# Editing an antibody Fv against a rhodanese domain-containing protein

The target was a rhodanese domain-containing protein from Candidatus Cloacimonadota.

Target sequence: MDREGIINNFTPNEINDYIQTNHNIKDYMIIDLRSPANCRKNRLSNALNINYNDENFEIELEKLDKNRVYLIYCSWDAKSDIASEMMADLGFAKIIRMIGGISAWHKDDFLLEHDE

Starting Fv, with each chain numbered sequentially: VH: EVQLVESGAEVKKPGASVKVSCKASGYTNRDDVIHWVRQAPGQRLEWMGWISTLYGYTKYSQKFQDRVTITRDTSASTAYMELSSLRSEDTAIYYCARADPGDDFDDYYFPKDEFKYWGQGTLVTVSS VL: QSALTQPASVSGSPGQSITISCTGTSSAVFGDSPVSWFQQHPGKAPKLMLYDMVPFSSGVSSRFSGSKSGNTASLTISGLQAEDEADYYCSSVTPNAIVVFGGGTKLTVL

Co-folded model of the target and the binder:
């Protein structure tokens, strides 16, 4: 399967610009690959948590609509890089991976949601 | 704690292949990322690639991508690096190093994409 | 050529502070990418000292500190000790999870 155009690596600035340009959340999904505890502590707005370390991780990905655009991130890069390759193998149409993960997003002072 | 133990030194002829193993022991996460880094005598570190040990996905250095294959045996907690078409300039110490794709703690202040654990190194000598 | 440029050598006397620079090119952009610093004594595997300008663990002396500005990262060792004599490597990760090492810097403690 050709990866060109399927997996796209965006900086936090490019992710923020994408979100600002695409107001309708039906056009894409944001996936937080971290633990539920980390996701509750902080996350990108409207992020869905699908835990990479869950034994059912691939099964949960298979339940998703593969024709949608997915913005994915983890703490840094390793989980999202592996997950993007897996999602491409599963037939996902377009994956946008945030370079540097939520750590880079936080370092750049972009908005984080928190459970209180 | 976590230890990475590599296979023993190897002597090879030009044109042959070598396969170095890296066994992890101690407490490990469900998935570990194992990197391979080599160092020729008196020279700099060179990254070769990595593998996700649970899922088997790999990434390779452009320099090595045509000659290196990284694999794993999940049941043995072991990663392998095979380098083919050996040349004299491939004489080096080959290290494995562990980068953890993450545990469930708050990790944006203490990230897991790092080389905390290193194997002892495997000397591969390529000579005729 | 290495995409990360380090000086070949630096030297200092016990008790002094020294700084080792690591300058990236467009192929190894520091931007949001973390920079790691490794210490390597002769015959030993490298040891991670700093990740993204902070000591990696409590086992790494607070004498080791890092900074980053533009495409240049710096490792500073204060209160220089004989044991600090080693080779030091910087590294970074590209957006595609490719790892790049600097050429290394030999620190001599006089």
């Amino acid at each position: 399967m050709d990866r060109e155009g399927i997996i796209n690596n965006f900086t936090p600035n490019e992710i923020n610009d994408y979100i600002q340009t695409n107001h309708n959340i039906k056009d894409y999904m944001i996936i937080d690959l971290r633990s539920p505890a980390n996701c509750r502590k902080n996350r990108l707005s409207n992020a869905l948590n699908i835990n990479y370390n869950d034994e059912n991780f691939e099964i949960e990905l298979e339940k998703l609509d593969k024709n949608r655009v997915y913005l994915i991130y983890c703490s840094w890069d390793a989980k999202s890089d592996i997950a993007s390759e897996m999602m491409a193998d599963l037939g996902f149409a377009k994956i946008i991976r945030m370079i540097g993960g939520i750590s880079a997003w936080h370092k750049d002072d972009f908005l984080l949601e928190h459970d209180e | 704690e976590v230890q990475l133990v590599e296979s023993g030194a190897e002597v090879k002829k030009p044109g042959a292949s070598v396969k170095v193993s890296c066994k992890a022991s101690g407490y490990t996460n469900r998935d570990d990322v194992i990197h391979w880094v080599r160092q020729a005598p008196g020279q700099r570190l060179e990254w070769m690639g990595w593998i996700s040990t649970l899922y088997g996905y790999t990434k390779y250095s452009q320099k090595f991508q045509d000659r290196v294959t990284i694999t794993r045996d999940t049941s043995a907690s072991t990663a392998y690096m095979e380098l083919s078409s050996l040349r004299s300039e491939d004489t080096a110490i080959y290290y494995c190093a562990r980068a953890d794709p993450g545990d469930d703690f708050d990790d944006y202040y203490f990230p897991k994409d790092e080389f905390k654990y290193w194997g002892q190194g495997t000397l591969v000598t390529v000579s005729s | 050529q290495s995409a990360l440029t380090q000086p070949a050598s630096v030297s200092g006397s016990p008790g002094q502070s020294i700084t080792i620079s690591c300058t990236g090119t467009s192929s190894a952009v520091f931007g949001d990418s973390p920079v790691s610093w490794f210490q390597q004594h002769p015959g030993k595997a490298p040891k991670l000292m700093l990740y993204d300008m902070v000591p990696f663990s409590s086992g790494v002396s607070s004498r080791f500190s890092g900074s980053k500005s533009g495409n240049t990262a710096s490792l500073t060792i204060s209160g220089l000790q004989a044991e600090d004599e080693a080779d030091y490597y910087c590294s970074s990760v590209t957006p595609n999870a490719i790892v790049v090492f600097g050429g290394g810097t030999k620190l001599t403690v006089l």

All structures and binding effects here were computed, and none was tested by experiment.

## Candidate 1

Heavy R30→T, V33→L and D113→N, together with light N96→H, were predicted to stabilize the complex greatly. In CDR-H1, heavy R30 had hydrogen-bonded to the target's D54 backbone and leaned on its E55; the shorter threonine rested against target N53. Light H96 replaced a hydrogen bond to target N9 with packing. Heavy position 33 still only grazed target I82, and heavy 113 stayed off the interface. Elsewhere, light D32 and A97 gained contact with target K107 and A78, respectively. No single edit could be credited, and all four entered the template.

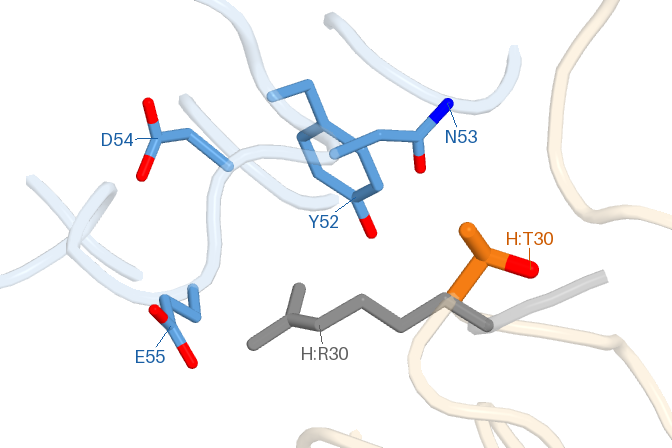
Heavy R30→T near target Y52, N53, D54 and E55, with the old side chain gray, the new one orange and target residues blue. Each close-up shows one of several predicted models, with close polar atoms joined by dashes; the text follows the consensus of the predictions, so the two can differ.

## Candidate 2

With heavy F105→L and light P95→I, the candidate scored below the template. Heavy position 105, in CDR-H3, lost its faint touch on target S75. Light I95 kept the proline's backbone hydrogen bond to target R97 and its packing against I99. The contacts gave little explanation, though removing proline may have loosened CDR-L3. Neither edit was kept.

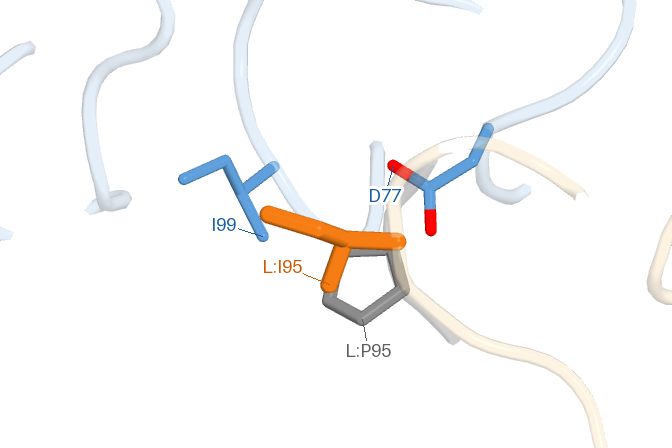
Light P95→I beside target D77 and I99.

## Candidate 3

Heavy L33→K and F105→P made binding less likely, by the model, and were dropped. The lysine reached target A78 and I82 and formed a salt bridge with D81, while the proline just brushed target N38. Meanwhile, light D32 and A97 lost their hold on target K107 and A78. The lysine may have competed with light A97 for space, and its new charge pair did not carry the candidate.

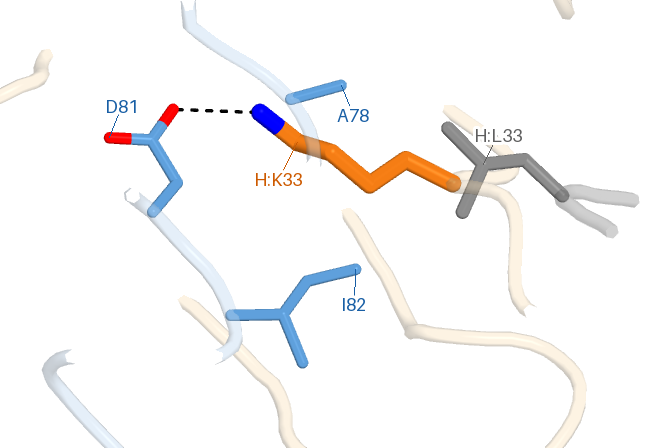
Heavy L33→K with target A78, D81 and I82.

## Candidate 4

Four CDR-H3 edits, heavy D104→Y, F105→Y, D107→N and Y108→K, scored far below the template and were discarded. In the template, heavy D104 had formed a salt bridge with target K79, and heavy D107 a hydrogen bond with target N38. The model could not place the variant reliably, so its contacts were unknown. Making this acidic loop more positive plausibly suited the lysine-bearing patch poorly.

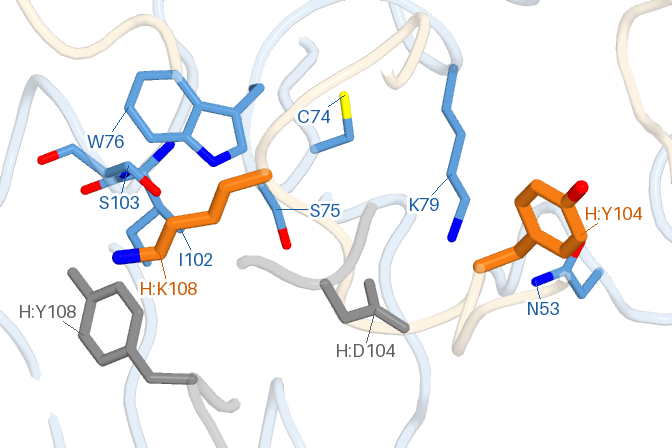
Heavy D104→Y and Y108→K, laid onto the template's pose, near target N53, S75, W76, K79 and S103.

## Candidate 5

The single edit heavy G102→P was predicted to destabilize the complex. Neither residue touched the target consistently, but heavy T30 lost contact with target N53. Proline restricts backbone angles that glycine allows, so CDR-H3 may have needed that freedom. Glycine stayed.

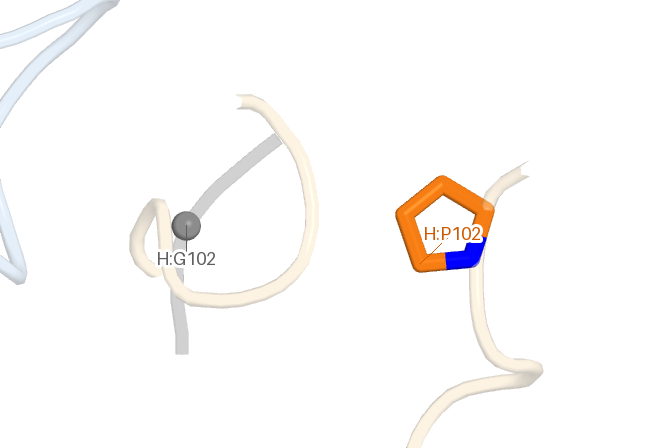
Heavy G102→P, with the old binder laid onto the new pose and no target residue close enough to draw.

## Candidate 6

Next door, heavy D103→Y scored below the template and was set aside. Neither side chain made a lasting contact with the target, and the interface offered no explanation for the decline.

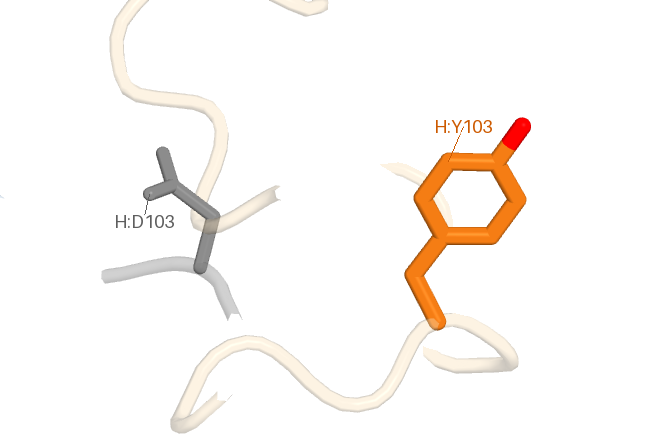
Heavy D103→Y, with the old binder laid onto the new pose and no target residue within drawing range.

## Candidate 7

Combining heavy D31→N and F105→D left the Fv much less likely to bind, by the model. Heavy D31 had both packed against and hydrogen-bonded to target Y52; the asparagine bonded to N53 instead. Heavy D105 made hydrogen bonds to target N53 and K79, but the pose shifted, pulling heavy T30 off target N53 and light P34 off target W76. The new polar contacts apparently did not repay the lost packing, and the template stood.

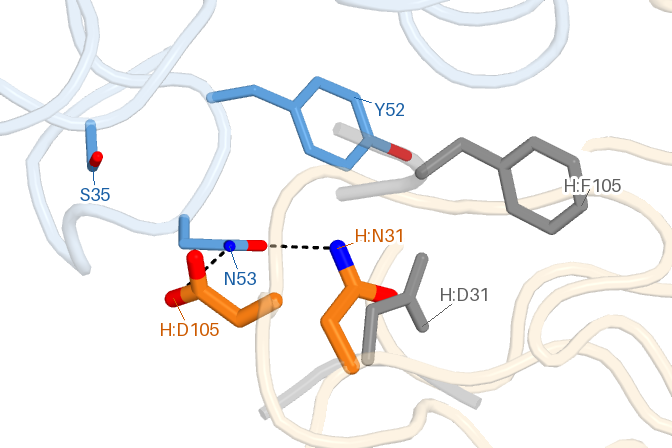
Heavy F105→D and D31→N, with the old binder laid onto the new pose, near target S35, Y52 and N53.

## Candidate 8

Heavy Y55→V, D106→S and D107→L, plus light H96→Q, were predicted to destabilize the complex severely. Heavy Y55, in CDR-H2, had lain against target Y52 and M86, the two aspartates had engaged target N38, and light H96 had touched target N9. No trustworthy pose emerged. With several patches altered at once, the cause could not be assigned, and nothing was carried forward.

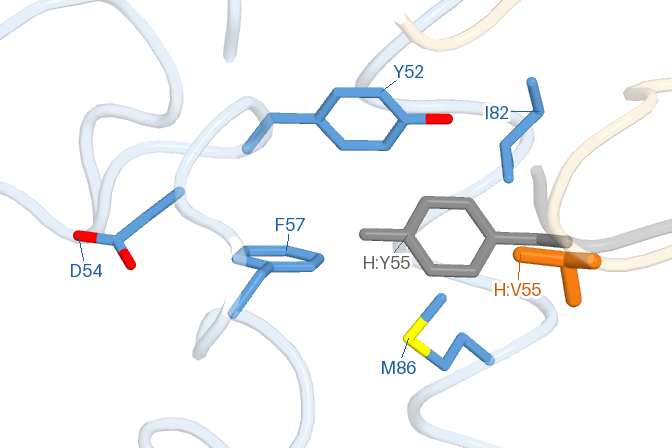
Heavy Y55→V, laid onto the template's pose, among target Y52, D54, F57, I82 and M86.

## Candidate 9

The pair heavy T30→F and A99→Q scored above the template and replaced it. Neither new residue held a steady contact; heavy position 30 left target N53, and heavy D31 left target Y52. The gains appeared in CDR-H2, where heavy S52 hydrogen-bonded to target Y52, and heavy Y55 bonded to that tyrosine's backbone and reached target F57. The benefit was probably indirect, through how the loops sat, and could belong to either edit.

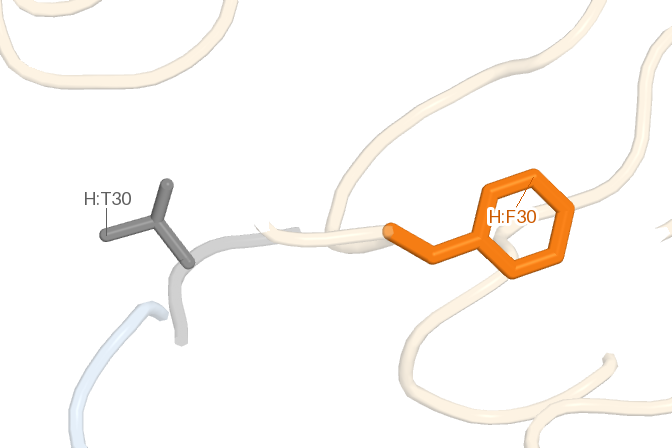
Heavy T30→F, with the old binder laid onto the new pose and no target residue near enough to show.

## Candidate 10

Heavy P101→L with light P55→K scored about level with the template. Unlike proline, leucine has a backbone NH to donate, and heavy L101 gained a backbone hydrogen bond to target K79. Light position 55, in CDR-L2, remained out of contact. Light D32 exchanged a backbone hydrogen bond to target K107 for a salt bridge, while heavy P111 lost target W76. Gains and losses may have cancelled, and the template was unchanged.

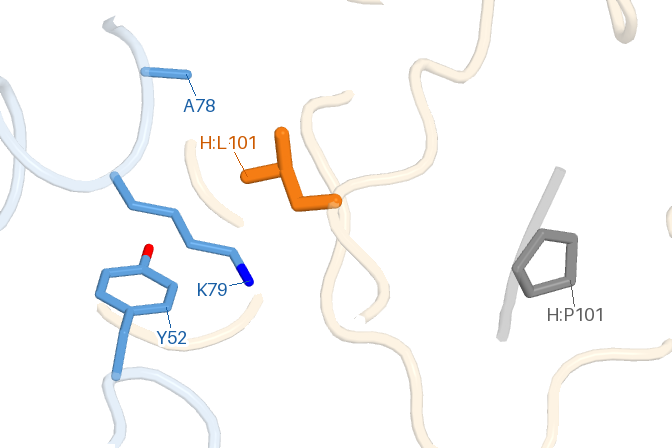
Heavy P101→L, with the old binder laid onto the new pose, near target Y52, A78 and K79.

## Candidate 11

By the model, light T94→D made the Fv less likely to bind. This CDR-L3 position only skimmed target D77 before and after, but now brought a negative charge toward that acid. Light D32 also lost its contacts with target A104 and K107. Repulsion may have nudged the light chain away, and threonine was retained.

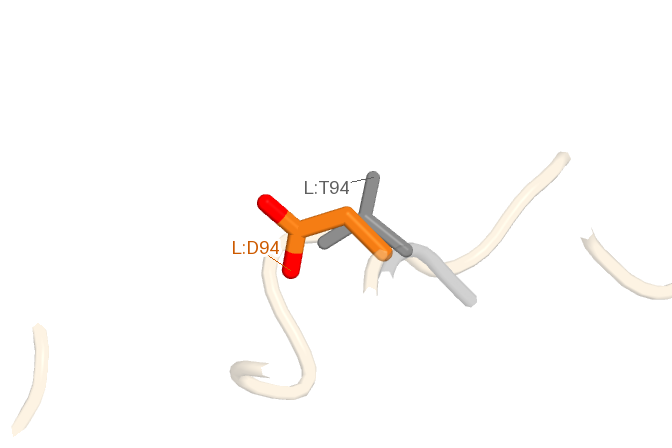
Light T94→D, with no target residue close enough to draw.

## Candidate 12

Heavy Y57→P and Y108→R fell far below the template in score and were not adopted. Heavy Y57 had covered target I82, E85 and M86 and hydrogen-bonded to D89. Heavy Y108 had rested on target N42, with a backbone hydrogen bond to S103. The variant's placement was too uncertain to read contacts from. Losing either ring could have mattered, as could proline's constraint on CDR-H2.

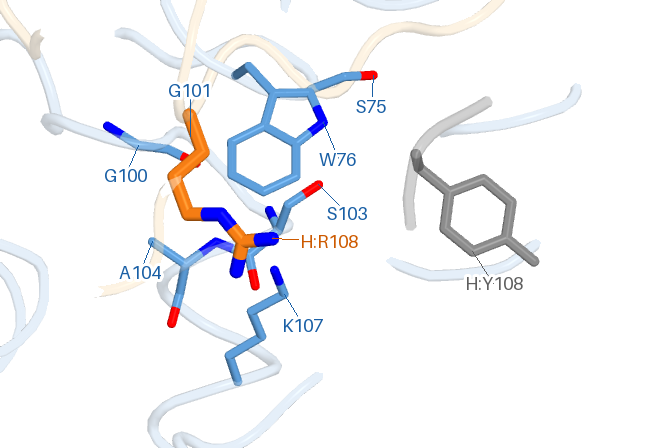
Heavy Y108→R, laid onto the template's pose, near target S75, W76, S103, A104 and K107.

## Candidate 13

On its own, light A97→V was predicted to stabilize the complex. Alanine had touched only target A78, whereas valine also met D77 and D81. Its branched side chain probably filled spare room at the start of this target helix without adding charge. Light D32 lost its backbone hydrogen bond to target K107, but light K68 was no longer close to that like charge. Valine joined the template.

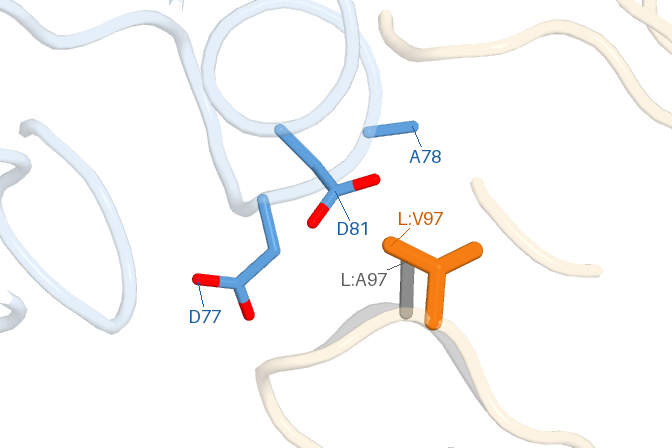
Light A97→V against target D77, A78 and D81.

## Candidate 14

Heavy Y55→S scored far below the template. The tyrosine had nestled among target Y52, F57 and M86 and hydrogen-bonded to the Y52 backbone; serine scarcely reached target Y52, I82 and M86. Heavy F30 and D31 picked up contacts with target N53 and Y52, evidently too little to compensate. This isolated edit suggested that the hydrophobic patch needed a large side chain, consistent with candidate 8. Tyrosine stayed.

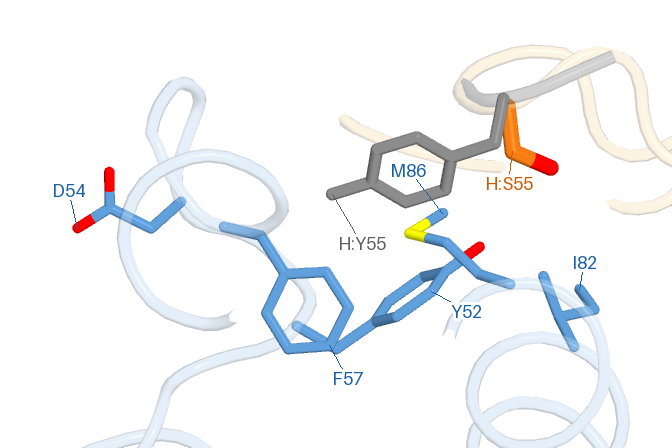
Heavy Y55→S among target Y52, D54, F57, I82 and M86.

## Candidate 15

Together, heavy F30→T and P101→L made binding more likely, by the model, and both were kept. Threonine restored contact with target N53. Heavy P101 had by now lain against target K79; leucine made backbone hydrogen bonds to target N53 and K79 and packed beside A78. Heavy D31 engaged target Y52 and N53, although heavy L54 and F105 lost contact with target Y52 and N38, respectively. Since P101→L had brought no net gain in candidate 10, its value may have depended on the accompanying residues.

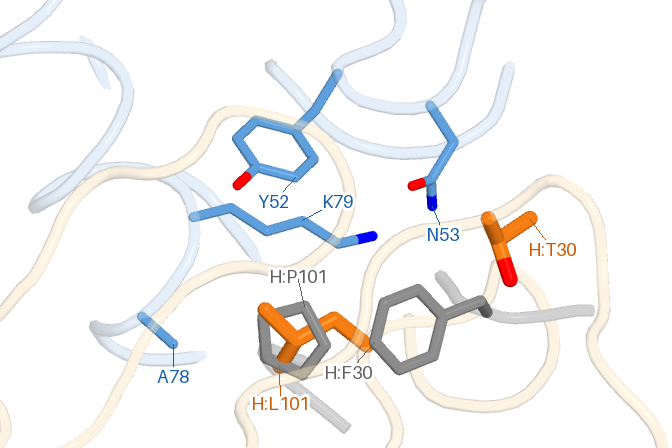
Heavy P101→L and F30→T near target Y52, N53, A78 and K79.

## The final design

Candidate 15 was the best overall, scoring far above the start with a confidently modeled interface. It carried heavy R30→T, V33→L, A99→Q, P101→L and D113→N, and light N96→H and A97→V.

Final sequence: VH: EVQLVESGAEVKKPGASVKVSCKASGYTNTDDLIHWVRQAPGQRLEWMGWISTLYGYTKYSQKFQDRVTITRDTSASTAYMELSSLRSEDTAIYYCARQDLGDDFDDYYFPKNEFKYWGQGTLVTVSS VL: QSALTQPASVSGSPGQSITISCTGTSSAVFGDSPVSWFQQHPGKAPKLMLYDMVPFSSGVSSRFSGSKSGNTASLTISGLQAEDEADYYCSSVTPHVIVVFGGGTKLTVL

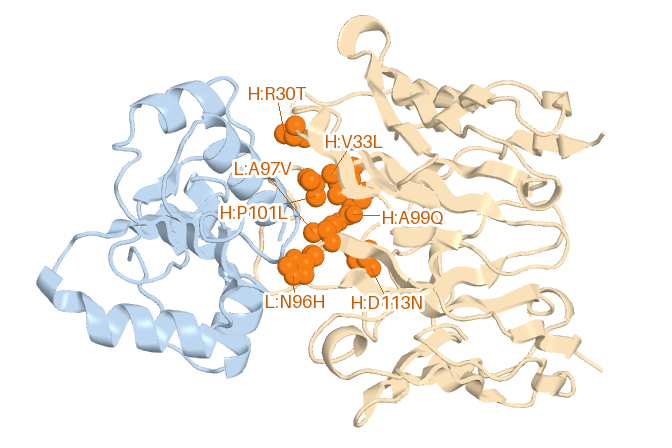
The whole final complex, with the target pale blue, the binder pale orange and side chains that differ from the start as orange spheres.

## What the predictions favored

The predictions favored aromatic CDR-H2 side chains over target Y52, F57, I82 and M86, supplied by heavy W50, Y55 and Y57, with heavy K59 pairing with target D81. The clearest single-edit evidence supported a large ring at heavy 55 and a compact, branched hydrophobe at light 97.

Around target N53 and K79, the best model used small polar heavy T30 and D31, the backbone of heavy L101, and acidic heavy D103 and D106. Heavy Y108 covered target N42, I102 and H106, while light P34 met target W76 and light P95 met target R97 and I99.

The predictions argued against serine at heavy 55, proline at heavy 102, tyrosine at heavy 103 and aspartate at light 94. Combinations that replaced heavy Y57, F105 or Y108, or stripped acids from CDR-H3, also scored lower, though none isolated a cause. Overall, the predictions favored preserving the existing packing over trading it for extra salt bridges or hydrogen bonds.